# Mutating a minibinder against a BLUF domain-containing protein

The target was a BLUF domain-containing protein from Brevundimonas.

Target sequence: MARSLERLAYRSRATVSVDSLLLIADVLAVSQRNNRRDGVSGALTYSDGVFFQVVEGYPEDLDRLLRRLSEDPRHSAITIVHRAPVAGRLFGEWSMTAPRIAPDLAPAMKKAVEESDIAPSLAIETLRRLATASPQAD

Starting binder sequence: DEDEEEELEEFQEEIEEKIEELIEVIEEGISAETLEEIVDIVIEIYKIIKKYPFPPGTYEILGPDGKVYPSDKEGMDPIVQVIFNQ

In silico complex, binder last:
């Protein structure tokens, strides 16, 4: 039987004290490598110690991703805010992208992430808009 | 009963006010200034829906595309997609 493509969104808290650019670059590089291998696509954003990530792939690959995340000492307080079957990818151009967010757009993105428990679709679509407008290279 | 009817009226008033605000902002177009406003208004709508956990189909929301949606979390998903596809 054909497996159903899924989208998974989660928040996590960074546990390391390195500066944000180094932390983001490390997380991004590892994610791109693992996601390329596993046919996963996605985007992430980071603000004030909080990662928000949206990934798309097949269930067993996403389950493996979550296991790696739970074992990764760079993350804690992992909260899954959304996981559902989808008809297509929003972030299919990237194994993982971390869009550059203009300062005047940052408050909207941060607020959407903070409220992603009650409004996960808002956080996902806001990230999609910012990723499309200002992507970083895979 | 009367308590449930009063809560439904309160919900309808709060939701309709926020949907009207949302439509006005969307008509201006999405920009840096309006994106934050849109995010705030949409969050408030989700909070109203959470505050009044009526069964699906109890009330319908007129979306910014002129279509009606259920007044629940599932109805907000397509409304959010419409906003960001404008």
């Amino acid at each position: 039987m054909a497996r159903s493509l899924e989208r998974l969104a989660y928040r996590s808290r960074a546990t390391v004290s390195v500066d944000s650019l180094l932390l983001i670059a490390d997380v991004l590089a590892v994610s791109q490598r693992n996601n390329r291998r596993d046919g996963v696509s996605g985007a992430l954003t980071y603000s004030d110690g909080v990662f928000f990530q949206v990934v798309e792939g097949y269930p067993e690959d996403l389950d493996r991703l979550l296991r790696r995340l739970s074992e990764d000492p760079r993350h804690s307080a992992i909260t899954i805010v959304h996981r559902a079957p989808v008809a297509g990818r929003l972030f299919g151009e990237w194994s993982m992208t971390a869009p550059r967010i203009a300062p005047d757009l940052a408050p909207a993105m941060k607020k959407a992430v903070e409220e992603s428990d009650i409004a996960p679709s808002l956080a996902i679509e806001t990230l999609r808009r910012l990723a499309t407008a200002s992507p970083q290279a895979d | 009963d009367e308590d449930e009817e009063e809560e439904l009226e309160e919900f309808q008033e709060e939701i309709e006010e926020k949907i009207e605000e949302l439509i006005e902002v969307i008509e201006e177009g999405i920009s840096a200034e309006t994106l934050e406003e849109i995010v705030d208004i949409v969050i408030e709508i989700y909070k109203i829906i959470k505050k009044y956990p009526f069964p699906p189909g109890t009330y319908e929301i007129l979306g910014p595309d002129g279509k009606v949606y259920p007044s629940d979390k599932e109805g907000m998903d397509p409304i959010v997609q419409v906003i960001f596809n404008q």

All structures and outcomes here were computed by a model, not measured in an assay.

## Binder helix 3 and target E125

The first mutant changed F to H at position 84, in binder helix 3, where the phenyl ring lay against target L122, E125, T126 and R129. Introducing it was predicted to leave binding about the same, so the starting design stayed. H84 hydrogen-bonded to target E125 and R128, but binder D77 lost its hydrogen bond to target S121. Gains and losses may have cancelled.

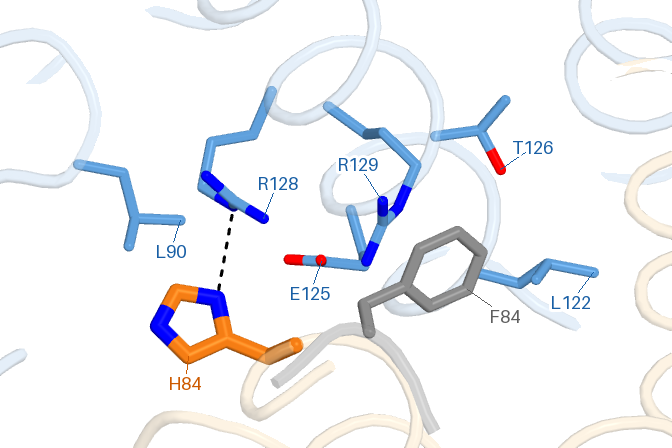
F84H is shown with the old side chain in gray, the new one in orange, and target residues including E125, R128 and R129 in blue. Here and below, any dashes link polar atoms that lie close in one sampled model; a bond that most other predictions lack is treated as absent in the text.

The same ring was next replaced by a flexible, nonpolar chain, F to M at position 84. Against the starting design, its predicted binding was judged better, making it the best design so far. M84 touched target E125, and its backbone hydrogen-bonded to target R128 and R129, while binder V80 and Q81 reached target L122 and E125, respectively. Methionine perhaps let helix 3 settle more snugly.

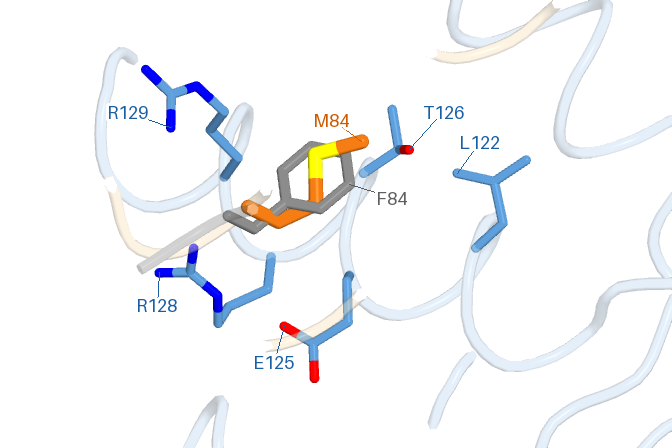
F84M is shown beside target L122, E125, T126, R128 and R129.

## Binder helix 2 and its surroundings

One mutant paired Q to K at position 12 with V to I at position 42. Q12, in helix 1, had no lasting target contact, whereas V42, in helix 2, touched target L122. Given these mutations, the model expected greatly diminished binding. It found no reliable placement for the binder. The extra carbon may have crowded target L122, but neither mutation was tested alone.

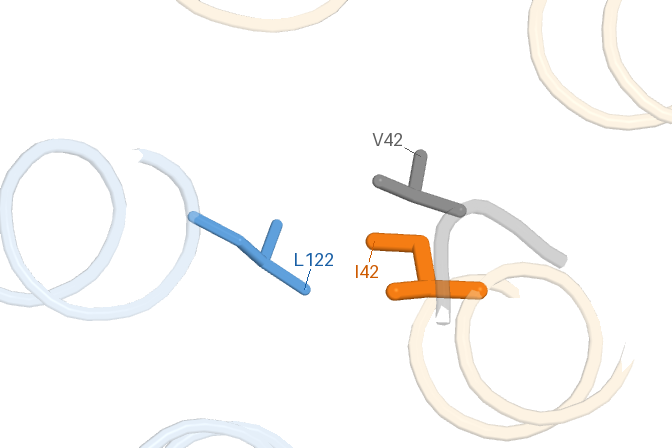
V42I is shown near target L122, with the mutant laid onto the earlier design's pose.

Next came I to A at position 30, a loop residue resting on target R129, and Y to I at position 46, a helix 2 residue against target I118 and A119. Introducing both was predicted to lower binding. A30 only grazed target R129, and the backbone of binder M84 lost its bond to that arginine, while I46 kept both partners. Either smaller side chain could have covered the target less well.

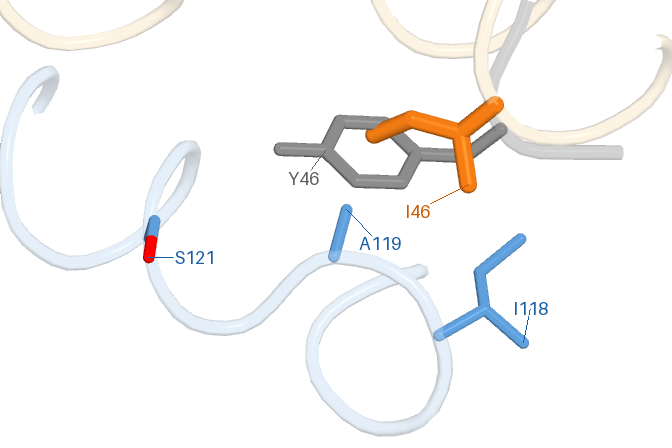
Y46I is shown beside target I118, A119 and S121.

Changing E to N at position 2 removed a charge from helix 1, at a site without stable target contact. Compared with the best design so far, predicted binding was judged equivalent, and the mutation was dropped. N2 also stayed off the target, which probably explained the result.

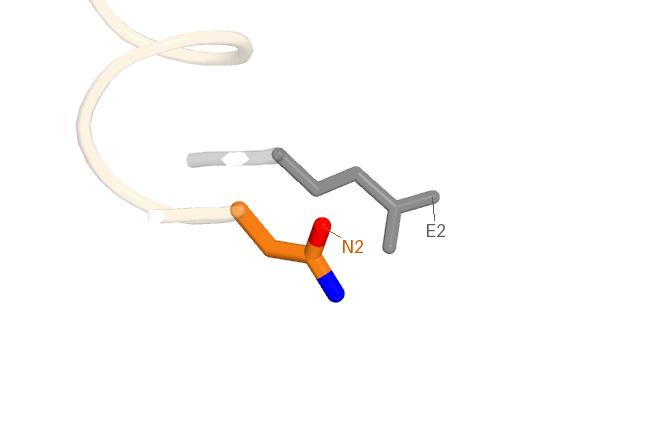
E2N is shown, with no target residue close enough to draw.

A to S at position 32 came with P to A at position 78. A32, in helix 2, touched target D104 and L105, while P78, in helix 3, had no regular partner on the target. The model expected improved binding from this pair, and both joined M84 in the best design so far. S32 kept the packing and added a hydrogen bond to target D104. A78 stayed out of contact, though replacing proline may have steadied its helix. Either mutation, or both, could have supplied the gain.

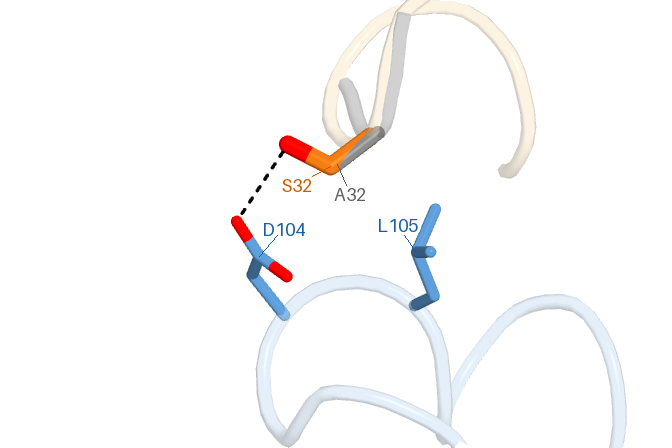
A32S is shown beside target D104 and L105.

## Around target L122 and R129

Another mutant combined V to M at position 42, which touched target L122, with M to Y at position 84, which met target E125, R128 and R129. Introducing them was predicted to lower binding sharply. Y84 lay against target L122, E125 and R129 but lacked the backbone bond to R128, and binder M42 and I43 both lost target L122. The larger side chains may have shifted helix 2 off this leucine, though their effects could not be separated.

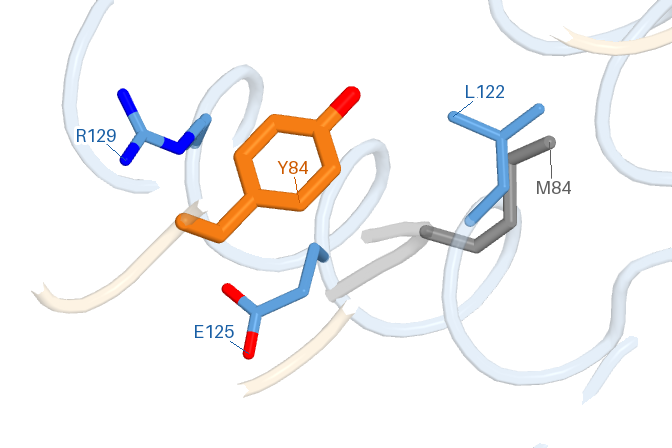
M84Y is shown near target L122, E125 and R129, with the old binder laid onto the new pose.

I to V at position 30 shortened the side chain on target R129, while K to H at position 50 altered a helix 2 contact with target I118. Set against the best design so far, modelled binding was judged equivalent, and neither was kept. V30 still touched target R129 and gained a backbone bond to it. This possibly offset H50 leaving target I118 and binder S32 leaving target D104.

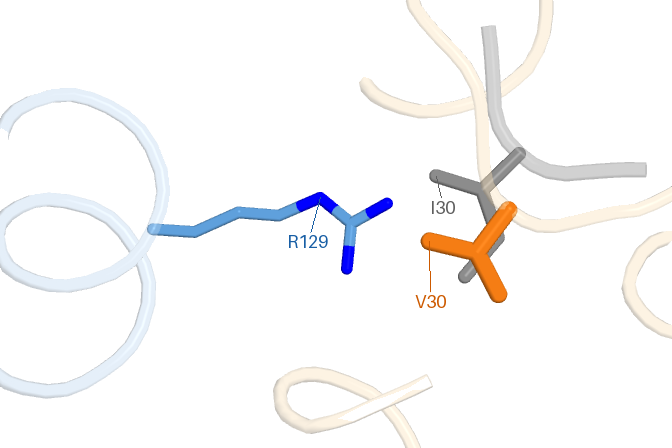
I30V is shown beside target R129.

## The binder's periphery and the patch at target I118

D to V at position 3 and E to Q at position 14 neutralized two helix 1 residues that made no consistent contact with the target. Given these mutations, the model expected essentially unaltered binding, and they were set aside. Neither new residue engaged the target, suggesting that these charges mattered little to the interface.

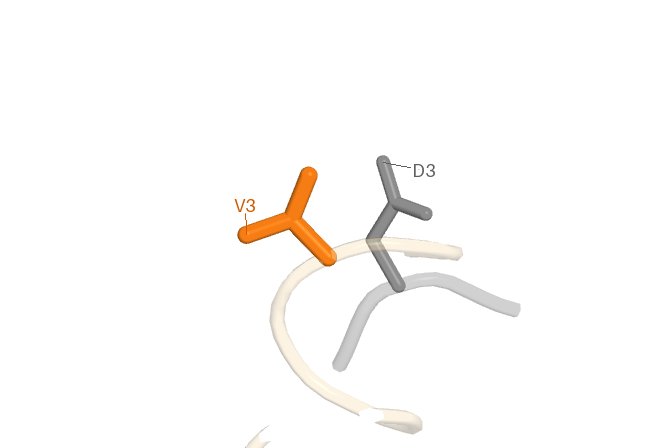
D3V is shown, with no target residue near enough to appear.

K to F at position 73 replaced a helix 3 lysine that leaned on target P120. Introducing it was predicted to leave binding intact, and lysine was retained. F73 touched target I118 instead, apparently trading one contact for another of similar worth.

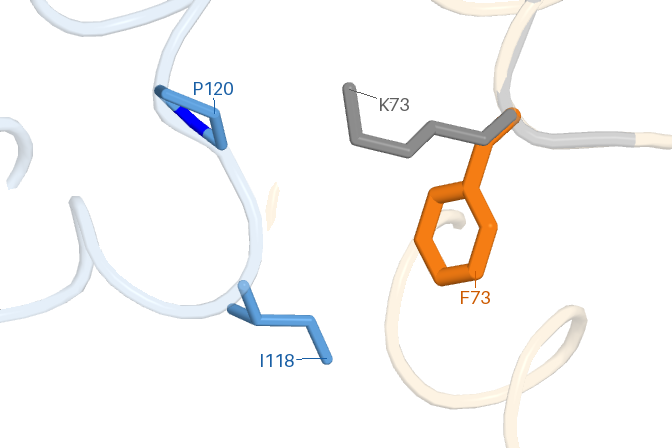
K73F is shown beside target I118 and P120.

I to D at position 30 and Y to R at position 46 placed charges where isoleucine had met target R129 and tyrosine had met target I118 and A119. Predicted binding was judged far worse than for the best design so far. No dependable complex emerged. Aspartate might seem a natural partner for target R129, but charged groups are costly to bury, and either mutation may have spoiled nonpolar packing.

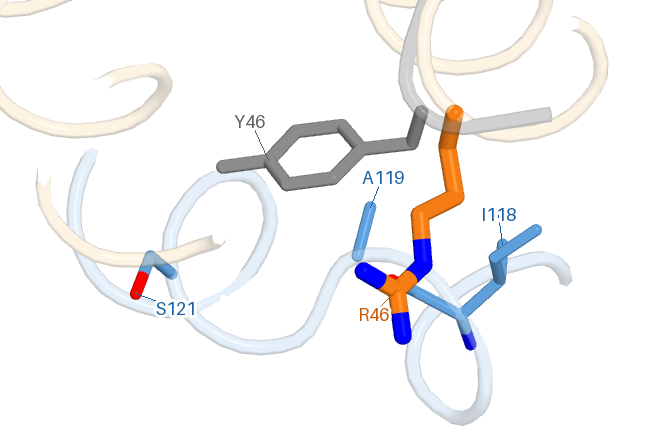
Y46R is shown near target I118, A119 and S121, with the mutant laid onto the earlier design's pose.

L to I at position 62, a strand residue outside the interface, accompanied K to E at position 73, beside target P120. The model expected roughly unaltered binding, so neither was adopted. I62 remained out of contact, E73 merely brushed target I118 and P120, and binder Y46 lost target I118. Together with F73, this suggested that position 73 was permissive.

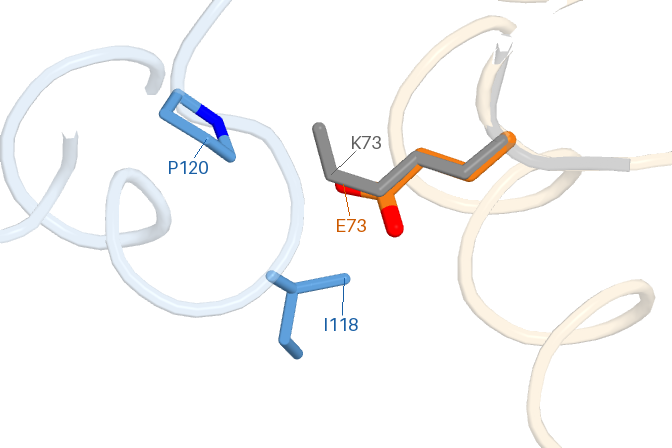
K73E is shown beside target I118 and P120.

Y to M at position 46 exchanged only the ring lying on target I118 and A119. Introducing it was predicted to lower binding. M46 reached the same two residues, but nearby contacts shifted: binder K47 lost target I118 as binder K73 gained it, and binder V39 swapped target A112 for A108. A broad, rigid ring probably suited this patch better than a flexible chain.

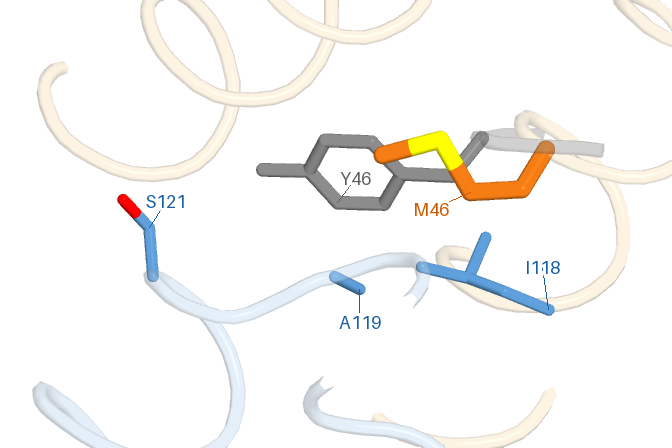
Y46M is shown beside target I118, A119 and S121.

## Along the two contact helices

In helix 3, D to L at position 77 replaced a hydrogen-bond partner of target S121, and Q to N at position 81 shortened a side chain touching target E125. Relative to the best design so far, computed binding was judged far worse. The model could not place this binder with confidence. Leucine's side chain cannot hydrogen-bond and asparagine has less reach, so either could have contributed.

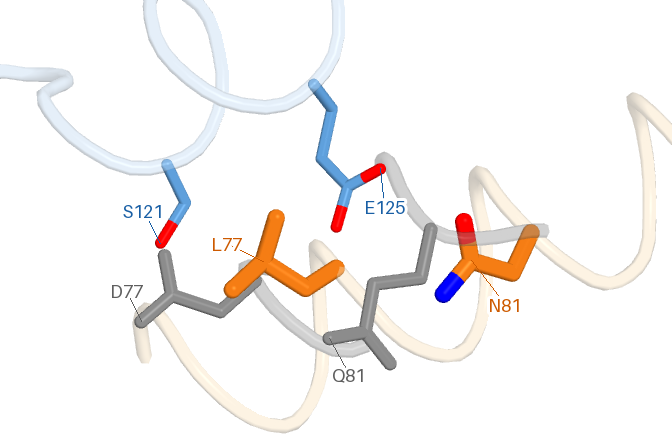
D77L and Q81N are shown near target S121 and E125, with the mutant laid onto the earlier design's pose.

S to Y at position 32, which bonded to target D104, was combined with M to H at position 84, which lay on target E125. Given the pair, the model expected much diminished binding. Y32 kept only target L105. H84 hydrogen-bonded with target E125, R128 and R129, though binder N85 lost its bond to R128. Tyrosine may have been too bulky, but histidine had earlier fallen short of methionine, so both remained suspect.

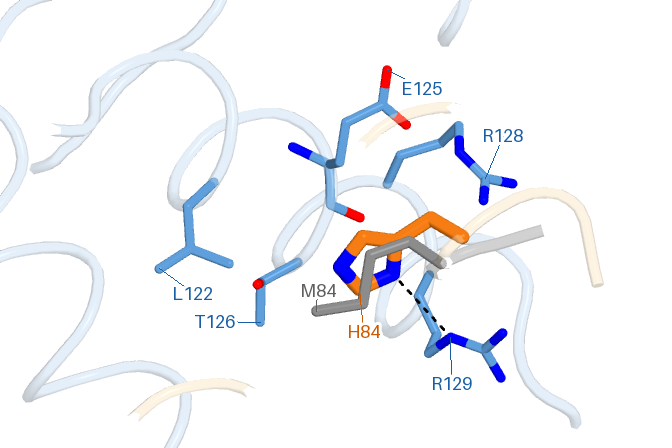
M84H is shown beside target L122, E125, T126, R128 and R129.

L to I at position 35 moved the branch point of a helix 2 side chain resting on target A108. Introducing it was predicted to lower binding. I35 still met target A108, but binder S32 no longer packed against target D104. Branching nearer the backbone may have disturbed the fit at this end of the helix.

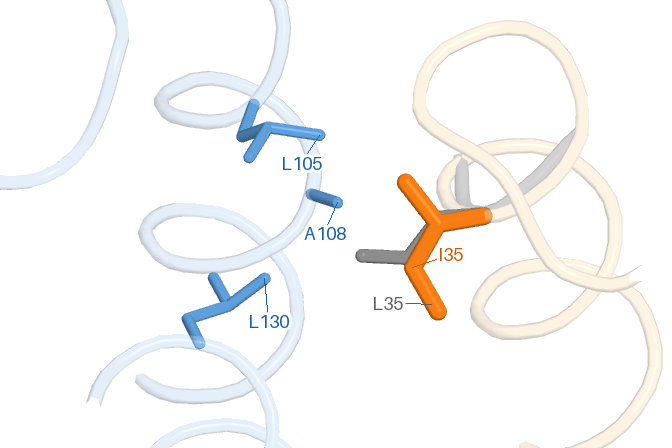
L35I is shown beside target L105, A108 and L130.

K to Y at position 47 changed a helix 2 residue touching target I118. Against the best design so far, its predicted binding was judged worse. Y47 kept that contact and hydrogen-bonded to target E115, yet binder M84 lost its backbone bonds to target R128 and R129, and binder E36 lost target A108. Accommodating the ring perhaps tilted the binder at the expense of distant contacts.

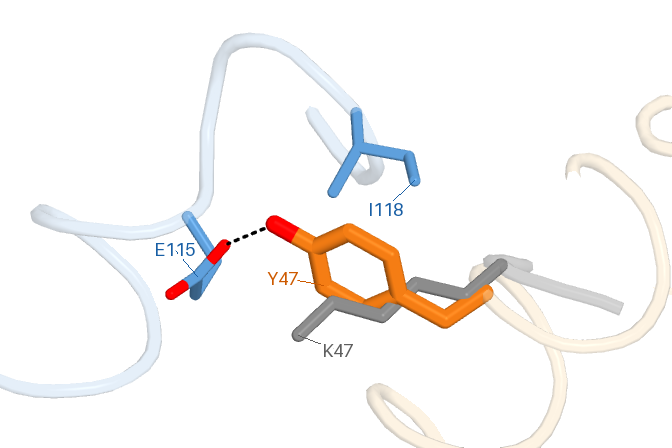
K47Y is shown beside target E115 and I118.

S to W at position 32 and D to Y at position 77 put aromatic rings in place of the hydrogen-bond partners of target D104 and S121. Given both, the model expected greatly diminished binding. The bound arrangement was too uncertain to interpret, but one or both sites may have lacked room for a ring.

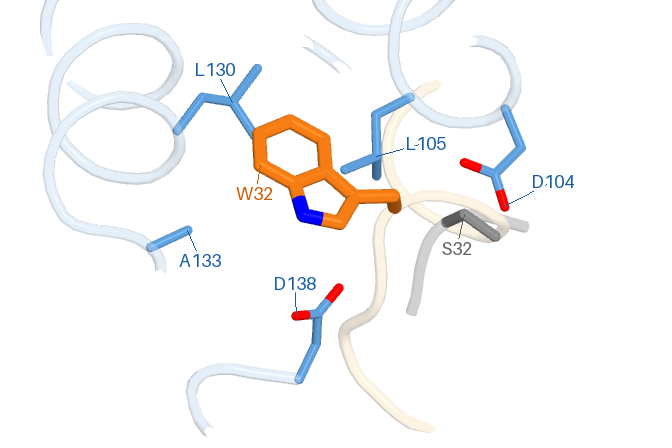
S32W is shown near target residues including D104, L105 and L130, with the mutant laid onto the earlier design's pose.

## The whole interface

The best design overall carried A to S at position 32, P to A at position 78 and F to M at position 84. Its predicted binding was far better than that of the starting design, and its interface was modelled with confidence.

Final binder sequence: DEDEEEELEEFQEEIEEKIEELIEVIEEGISSETLEEIVDIVIEIYKIIKKYPFPPGTYEILGPDGKVYPSDKEGMDAIVQVIMNQ

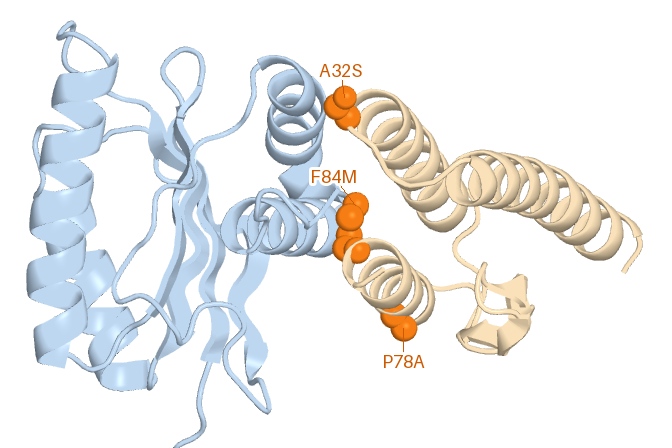
The final complex is shown with the target in pale blue, the binder in pale orange, and side chains that differ from the start as orange spheres.

The predictions favored a nonpolar face on binder helix 2, with L35, V39, V42 and I43 covering target A108, K111, A112 and L122, and binder E36 and D40 forming salt bridges to target K111. Single mutations supported leucine over isoleucine at position 35, tyrosine over methionine at 46, and lysine over tyrosine at 47. In helix 3, they favored flexible methionine at 84, with its backbone bonded to target R128 and R129.

Paired mutations gave less certain support for a small hydrogen-bonding residue at binder position 32, a branched nonpolar one at 30, valine at 42, aspartate at 77, alanine at 78 and glutamine at 81. Positions 2, 3, 14, 62 and 73 tolerated the changes tried. The predictions argued against large rings at 32 and 77, extra bulk at 42, charges at 30 and 46, and any new hydrogen bond that came at the cost of the fit elsewhere.